User: The target is the Muts2 protein, possibly just one domain of it, and the binder is a nanobody. Where do they meet?

Target sequence: MASASMSPLMAMRFSGVNKTVTSEDPQKAKREAAKKIYQDAQEHVARAETIIEKALIDLKRLKEDPLDSKEAGSEELRKAITRDTEIIIGLMEAGREGYRQRCSQAEFNYRQAGGVIAPDGTLP

Starting nanobody: QVQLQESGGGLVQPGGSLRLSCAASGSTSSIYSMGWYRQPPGKQREWVATIVIGDIAVYADSVKGRFAISRDNAKNTVYLQMNDLKPEDTAVYYCNARRGGSESWGQGTQVTVSS

Here is the predicted structure of the unmutated complex.
């Protein structure tokens, strides 16, 4: 074998090697898309949970702390703030549940695309 | 800490109605939210409706206008009135209660809507 003979063999092998550049794992793209959807939805879940927690604290204070007696109309204001806080809790509950369903669907899609959920629940 | 017992499931024709009940017992004083979830055959559990402090009720889009959630505080019981039932409403229905940082679940009651 002459040292220059690798040129034709290398040219034929280069053609075969070039095929791997376009053979991206389509399951990998699906896993990454599912992971992105999961992460975005999980951020909304966490934000809603934080808002609910604070709203519950505020509601407890409104019920336990009498408003300053020197302000006219303070009972009407307390009732209005209480009702708005209750509405916020309801809206955040609905929103959180919608995003929790998105998280569950994304986890399912991740597994269908060959993903393995980590023991801590993350999508690596 | 909180025990939940569902009842009221059964077999019903399309267009029919059922009323589910969920009785809470145990450490119920800090519950801020009670609700219903369902798991259709072969599908993941999905949210249906929730009632929170102040009797604010919120619903999944798929059941708005057909289902109504309500609460009887004297009995620590939450109800789900289900009207105009459809085959896609067939599922095991679970009651859920939330206290700060934790959830409790019932064992479920079967609802089957079949012609």
């Amino acid at each position: 074998m002459a040292s220059a003979s690798m040129s034709p063999l290398m040219a034929m092998r280069f053609s075969g090697v070039n095929k791997t550049v376009t053979s991206e794992d389509p399951q990998k793209a699906k896993r990454e898309a599912a992971k992105k959807i999961y992460q975005d939805a999980q951020e909304h879940v966490a934000r809603a949970e934080t808002i609910i927690e604070k709203a519950l604290i505020d509601l407890k204070r409104l019920k336990e702390d009498p408003l300053d007696s020197k302000e006219a109309g303070s009972e009407e204001l307390r009732k209005a703030i209480t009702r708005d806080t209750e509405i916020i809790i309801g809206l955040m509950e609905a929103g959180r549940e919608g995003y929790r369903q998105r998280c569950s669907q994304a986890e399912f899609n991740y597994r269908q695309a060959g993903g393995v959920i980590a023991p801590d629940g993350t999508l690596p | 800490q909180v025990q939940l017992q569902e009842s009221g499931g059964g077999l019903v024709q399309p267009g029919g109605s059922l009323r589910l009940s969920c009785a809470a017992s145990g450490s119920t004083s800090s519950i801020y939210s009670m609700g219903w979830y369902r798991q259709p055959p072969g599908k993941q559990r999905e949210w249906v409706a929730t009632i929170v402090i102040g009797d604010i009720a919120v619903y999944a889009d798929s059941v708005k206008g057909r289902f109504a959630i309500s609460r009887d505080n004297a009995k620590n019981t939450v109800y789900l009135q289900m009207n105009d039932l459809k085959p896609e409403d067939t599922a095991v229905y679970y009651c859920n209660a939330r206290r700060g940082g934790s959830e409790s679940w019932g064992q479920g009651t079967q609802v089957t809507v079949s012609s």

Reply: The site is helical. Numbering each chain sequentially, target I87, I89, G90, L91 and A94 form a nonpolar patch among charged residues such as E86, E93, R96 and E97, with L56 and L59 nearby. The structures are predictions, and every binding outcome is computed from them rather than measured.

User: With the starting nanobody as the baseline, what does the swap I56F do?

Reply: Binder I56, in CDR2, rests against target E86 and I87. Phenylalanine is predicted to diminish binding sharply. The variant cannot be placed reliably, perhaps because the ring is too bulky here.

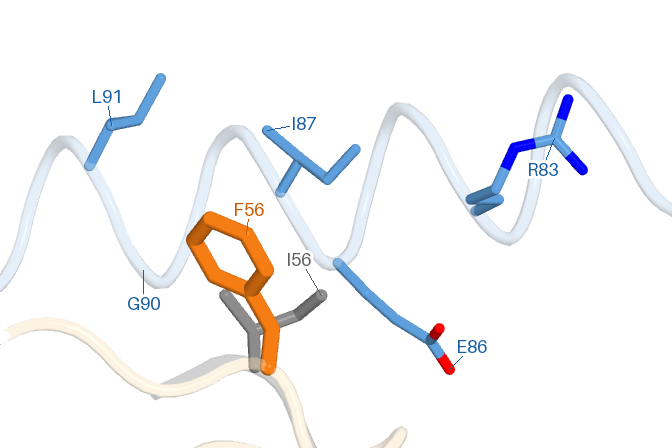
I56F is shown near target E86 and I87, with the old side chain gray, the new one orange and target residues blue. Here and below, any dashes link polar atoms that lie close in one sampled model; the text follows the consensus of the predictions, so the two can differ.

User: What about T50N+G54L+I56T?

Reply: In CDR2, T50 grazes target E93, the G54 backbone hydrogen-bonds to target R83, and I56 meets target E86 and I87. The calculation strongly disfavors this variant. No dependable arrangement emerges, and the swaps' effects cannot be separated.

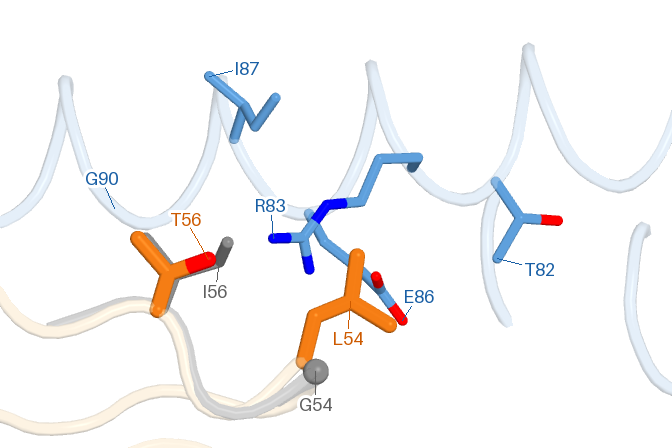
I56T and G54L are overlaid on the baseline pose near target R83, E86 and I87.

User: How does V52Y+V58M+R98K fare?

Reply: CDR2's V52 lies against target I89, G90 and E93, and V58 against target G90 and A94. CDR3's R98 forms salt bridges with target E93 and E97. The modelled interaction gets much weaker, leaving the placement uncertain. Larger side chains might crowd the helix around G90, though no swap is isolated.

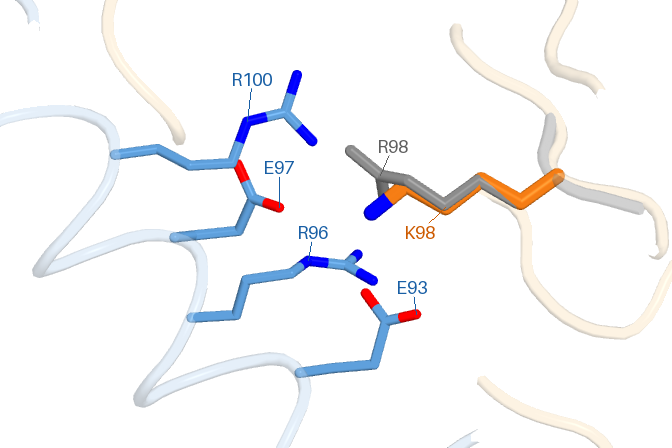
R98K is overlaid on the baseline pose beside target E93, R96, E97 and R100.

User: And Y32F?

Reply: Y32, in CDR1, contacts target I52, L56 and I89 and hydrogen-bonds to target E93. The swap is predicted to be very damaging, with no trustworthy complex. Since only the hydroxyl is removed, that hydrogen bond probably matters.

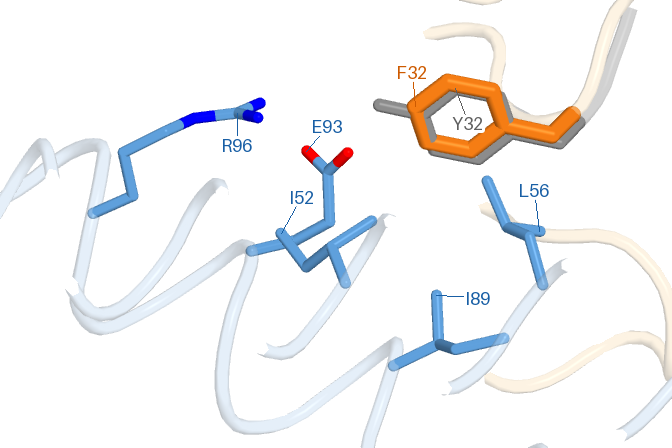
Y32F is overlaid on the baseline pose among target I52, L56, I89 and E93.

User: What happens with S33Y+T50Y+I53R?

Reply: CDR1's S33 and CDR2's T50 only brush target E93, while CDR2's I53 sits against target L59 and E86. This variant is predicted to bind worse. It docks differently: Y33 hydrogen-bonds to the target L62 backbone, both new tyrosines contact target L67, and R53 approaches the like-charged target R61. The original site may not accommodate the added bulk and charge.

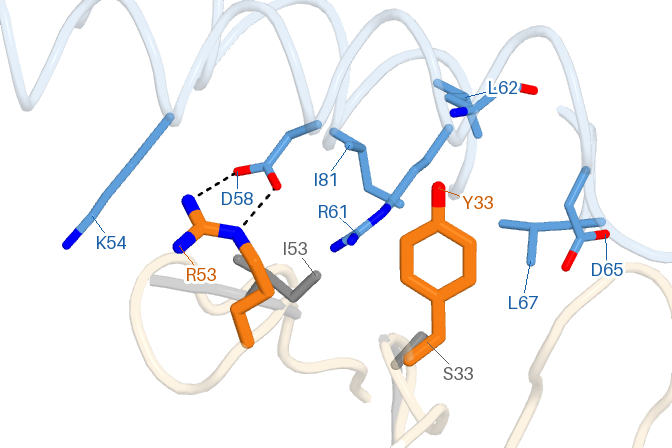
I53R and S33Y appear near target R61, L62 and L67, with the old binder superimposed on the new pose.

User: What does G54Y do?

Reply: Binder G54 makes the backbone hydrogen bond to target R83. Tyrosine is heavily disfavored by the calculation. No clear binding position remains; the loop may need glycine's small size or backbone freedom.

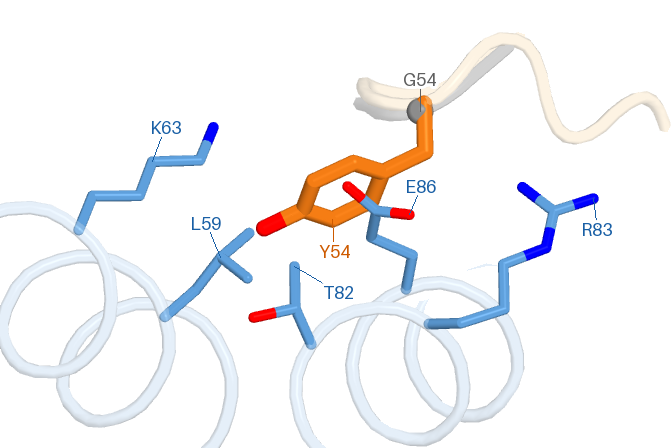
G54Y is overlaid on the baseline pose near target T82, R83 and E86.

User: And S30G?

Reply: S30, in CDR1, has no consistent target contact. The swap is predicted to be tolerated, with essentially no change, so the baseline stays. Glycine makes no lasting contact either, which probably explains the result.

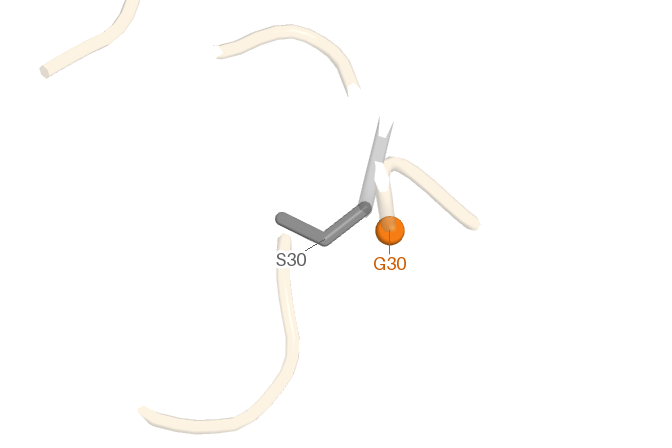
S30G is shown with no target residue close enough to draw.

User: How about I56M?

Reply: Binder I56 leans on target E86 and I87. With methionine, the nanobody is predicted to bind far worse and lacks a reliable placement. Since phenylalanine also fares badly, isoleucine's compact, branched shape seems to matter beyond its hydrophobicity.

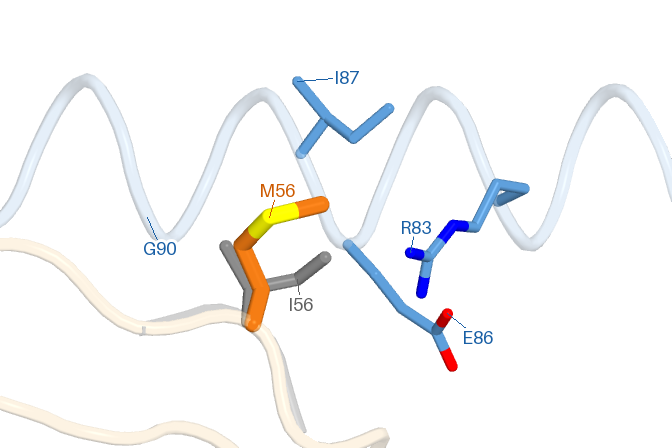
I56M is overlaid on the baseline pose beside target E86 and I87.

User: What comes of Y32W+S33F+I56R?

Reply: Binder Y32 hydrogen-bonds to target E93, S33 skims that glutamate, and I56 contacts target E86 and I87. Together the swaps are predicted to diminish binding greatly. No convincing complex forms, plausibly reflecting the missing hydroxyl and three larger side chains.

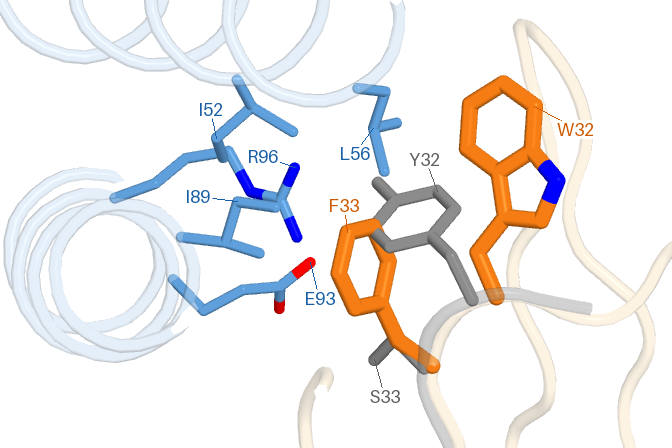
Y32W and S33F are overlaid on the baseline pose near target L56, I89 and E93.

User: What about G100L?

Reply: Binder G100, in CDR3, has no stable contact with the target. Leucine is predicted to boost binding, and this variant becomes the baseline. L100 settles against target E53 and L56, probably burying nonpolar surface that glycine cannot reach.

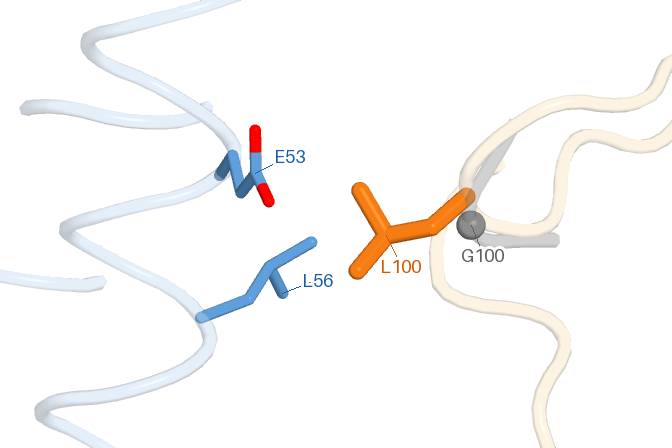
G100L is shown beside target E53 and L56.

User: What does S33D+T50N+I53V do on that baseline?

Reply: Binder S33 and T50 lightly touch target E93, and I53 meets target L59 and E86. The modelled interaction becomes far weaker, with no settled placement. Aspartate might repel E93 and valine might fill less space, but neither is tested alone.

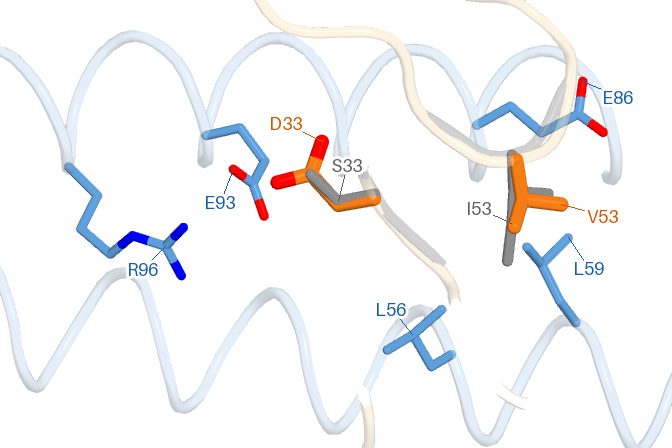
I53V and S33D are overlaid on the baseline pose near target L59, E86 and E93.

User: And T50R+I53M+I56T?

Reply: Binder T50 grazes target E93, while I53 and I56 flank target E86, reaching target L59 and I87 respectively. The combination is predicted to be severely damaging. Its position is unresolved; losing both isoleucines may spoil CDR2's fit.

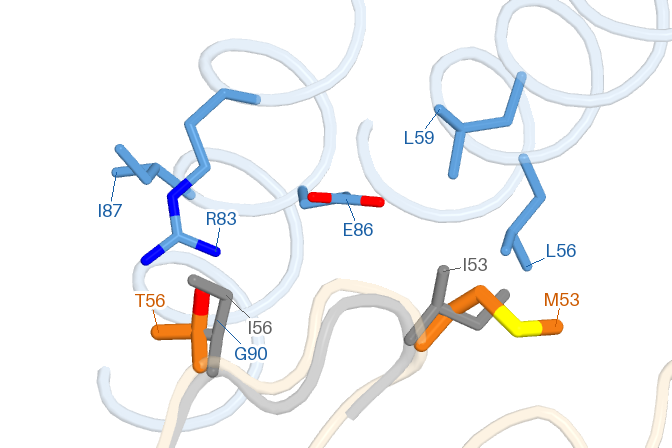
I56T and I53M are overlaid on the baseline pose near target L59, E86 and I87.

User: How does S30G+A57P+R98K fare?

Reply: Binder S30 and CDR2's A57 make no regular contact. R98 pairs with target E93 and E97 but lies near the positive target R96 and R100. The calculation favors this variant, which becomes the baseline, retaining G100L.

The nanobody shifts. K98 keeps the E93 salt bridge and remains near R96, G30 brushes target K63 and E86, and P57 has no steady partner. Binder Y32 trades target I52 and L56 for packing against E86, G90 and E93, while framework Y37 loses its hydrogen bond to target E97. Reduced repulsion and a reseated Y32 may help, but this variant alone cannot assign credit.

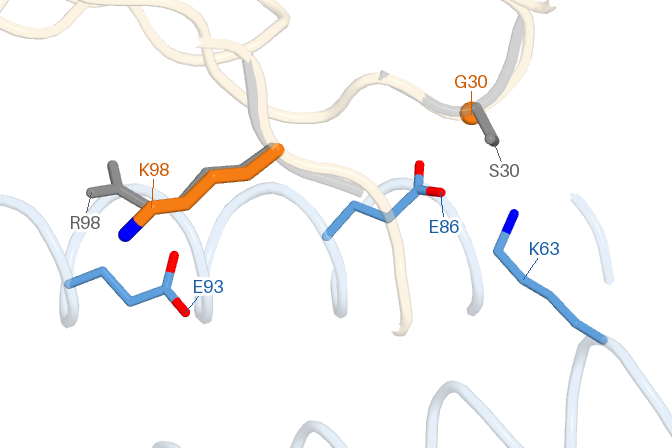
R98K and S30G appear near target K63, E86 and E93, with the old binder superimposed on the new pose.

User: What happens with G30M+Y32I+I53M?

Reply: Binder G30 skims target K63 and E86, Y32 lies along the helix bonded to target E93, and I53 now contacts target R83, E86 and I87. The variant is predicted to bind much worse. It has no credible placement, and losing the tyrosine is one plausible cause.

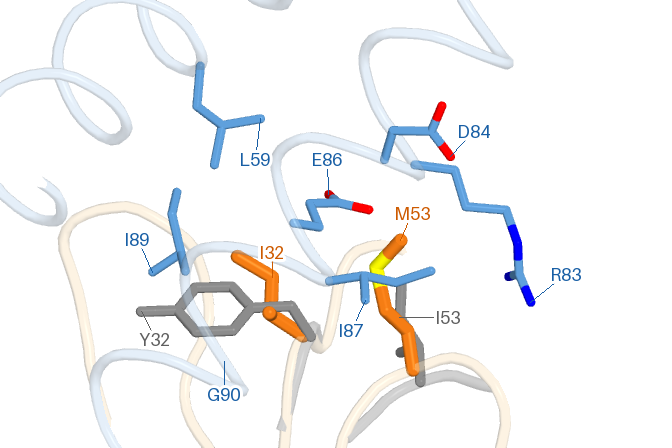
Y32I and I53M are overlaid on the baseline pose near target R83, E86, I87 and I89.

User: What about K98R?

Reply: Binder K98 pairs with target E93, close to target R96. Restoring arginine is predicted to diminish binding. R98 regains the salt bridge to target E97 but also its proximity to target R100. The pose shifts, and binder Y32 hydrogen-bonds to target R96 instead of E93. Lysine therefore seems to help in this setting, perhaps by letting Y32 sit well; an extra salt bridge need not be a net gain.

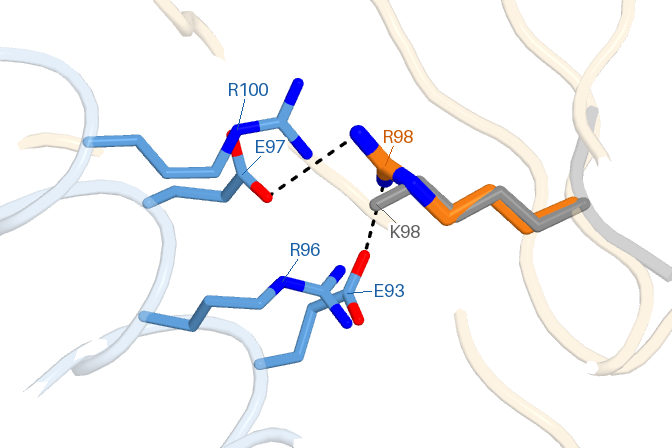
K98R appears near target E93, R96, E97 and R100, with the old binder superimposed on the new pose.

User: And Y32N+V52M+K98R?

Reply: Binder Y32 and K98 both engage target E93, while V52 covers target I87, G90 and L91. This set is strongly disfavored by the calculation. The nanobody relocates: N32 grazes target I88, M52 meets target A80, I81 and D84, and R98 contacts target I81. Changing both E93 partners may remove an anchor.

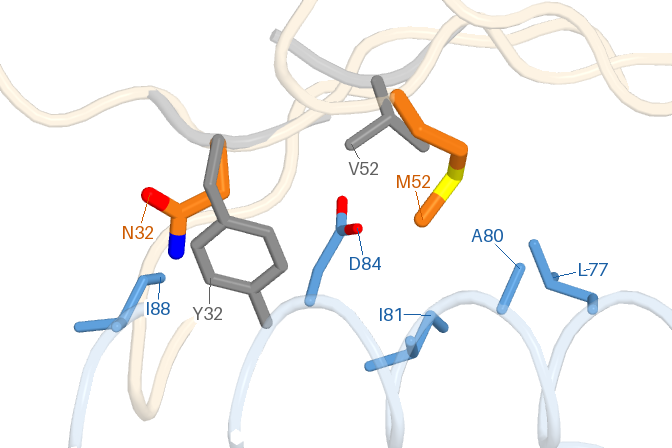
V52M and Y32N appear near target A80, I81, D84 and I88, with the old binder superimposed on the new pose.

User: What does Y32F do on the current baseline?

Reply: Binder Y32 rests against target E86, I89, G90 and E93, hydrogen-bonding to E93. The modelled interaction gets far weaker. F32 still contacts target L59, E86 and I89 but cannot make that bond. Binder K64 also leaves the like-charged target R102, apparently without compensating. The hydroxyl looks important in both poses.

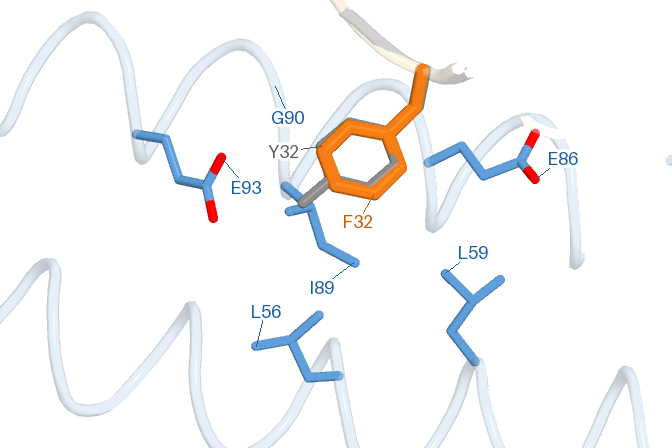
Y32F is shown among target L59, E86, I89 and E93.

User: How about G30S+K98R+L100G?

Reply: Binder G30 brushes target K63 and E86, K98 pairs with target E93, and L100 now lies against target L59 and K60. These reversions are predicted to be highly damaging, and the docking becomes uncertain. Only A57P remains, so proline alone seems unable to sustain the gains.

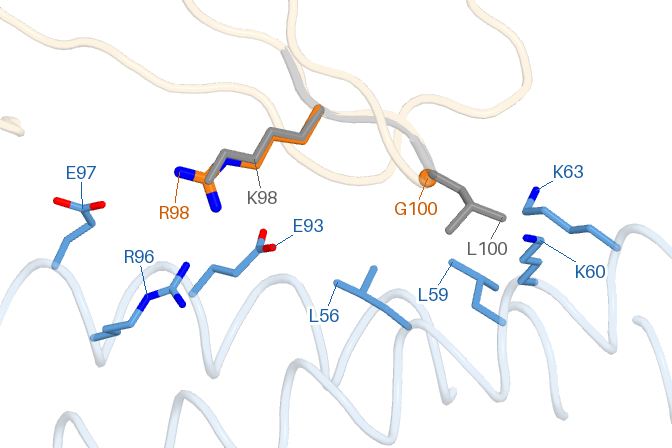
K98R and L100G are overlaid on the baseline pose near target L59, K60 and E93.

User: What comes of Y32H+G54S+L100V?

Reply: Binder Y32 bonds to target E93, G54 just reaches target R83, and L100 contacts target L59 and K60. The variant is predicted to bind far worse. It sits differently, with H32 against target R61, S54 hydrogen-bonding to target D58, and V100 grazing target D65. These new contacts do not reveal which swap is responsible.

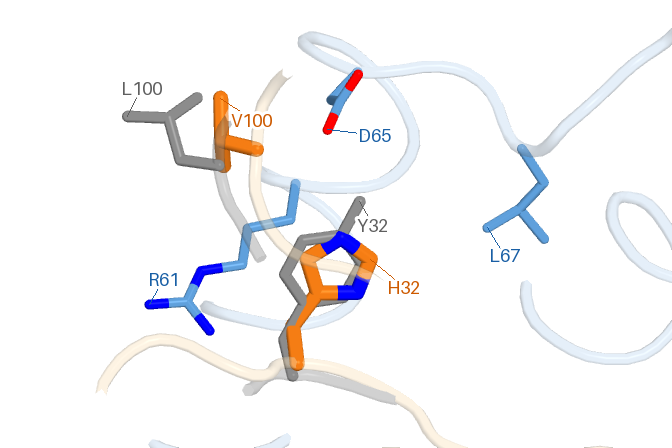
Y32H and L100V appear near target R61, D65 and L67, with the old binder superimposed on the new pose.

User: Which design comes out best overall?

Reply: It is S30G+A57P+R98K+G100L, predicted to bind far better than the start, with a confidently modelled interface.

Final sequence: QVQLQESGGGLVQPGGSLRLSCAASGSTSGIYSMGWYRQPPGKQREWVATIVIGDIPVYADSVKGRFAISRDNAKNTVYLQMNDLKPEDTAVYYCNAKRLGSESWGQGTQVTVSS

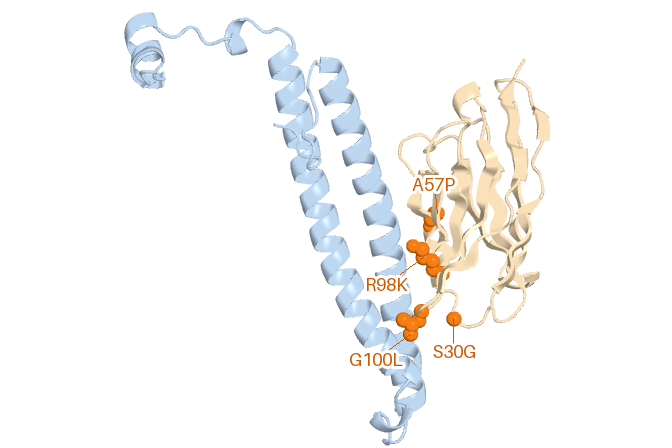
The whole final complex shows the target in pale blue, the binder in pale orange and side chains that differ from the start as orange spheres.

User: What does this target want from a binder?

Reply: The predictions favor two partners for target E93: tyrosine at binder position 32, with its hydroxyl, and lysine rather than arginine at 98. They also favor leucine at binder 100, against target L59 and K60.

Compact, mostly nonpolar CDR2 side chains cover the helix: V52 over target I87, G90 and L91, I53 against target R83, E86 and I87, I56 on target L91, and T50 and V58 on target A94. In the framework, W47 contacts target A94, E97 and G98, and D61 pairs with target R102, though no swap tests either.

The calculations argue against phenylalanine at binder 32 and, at least in the starting pose, tyrosine at 54 and phenylalanine or methionine at 56. Added bulk at binder 33, 50 and 52 is disfavored only within combinations, so that warning is less certain.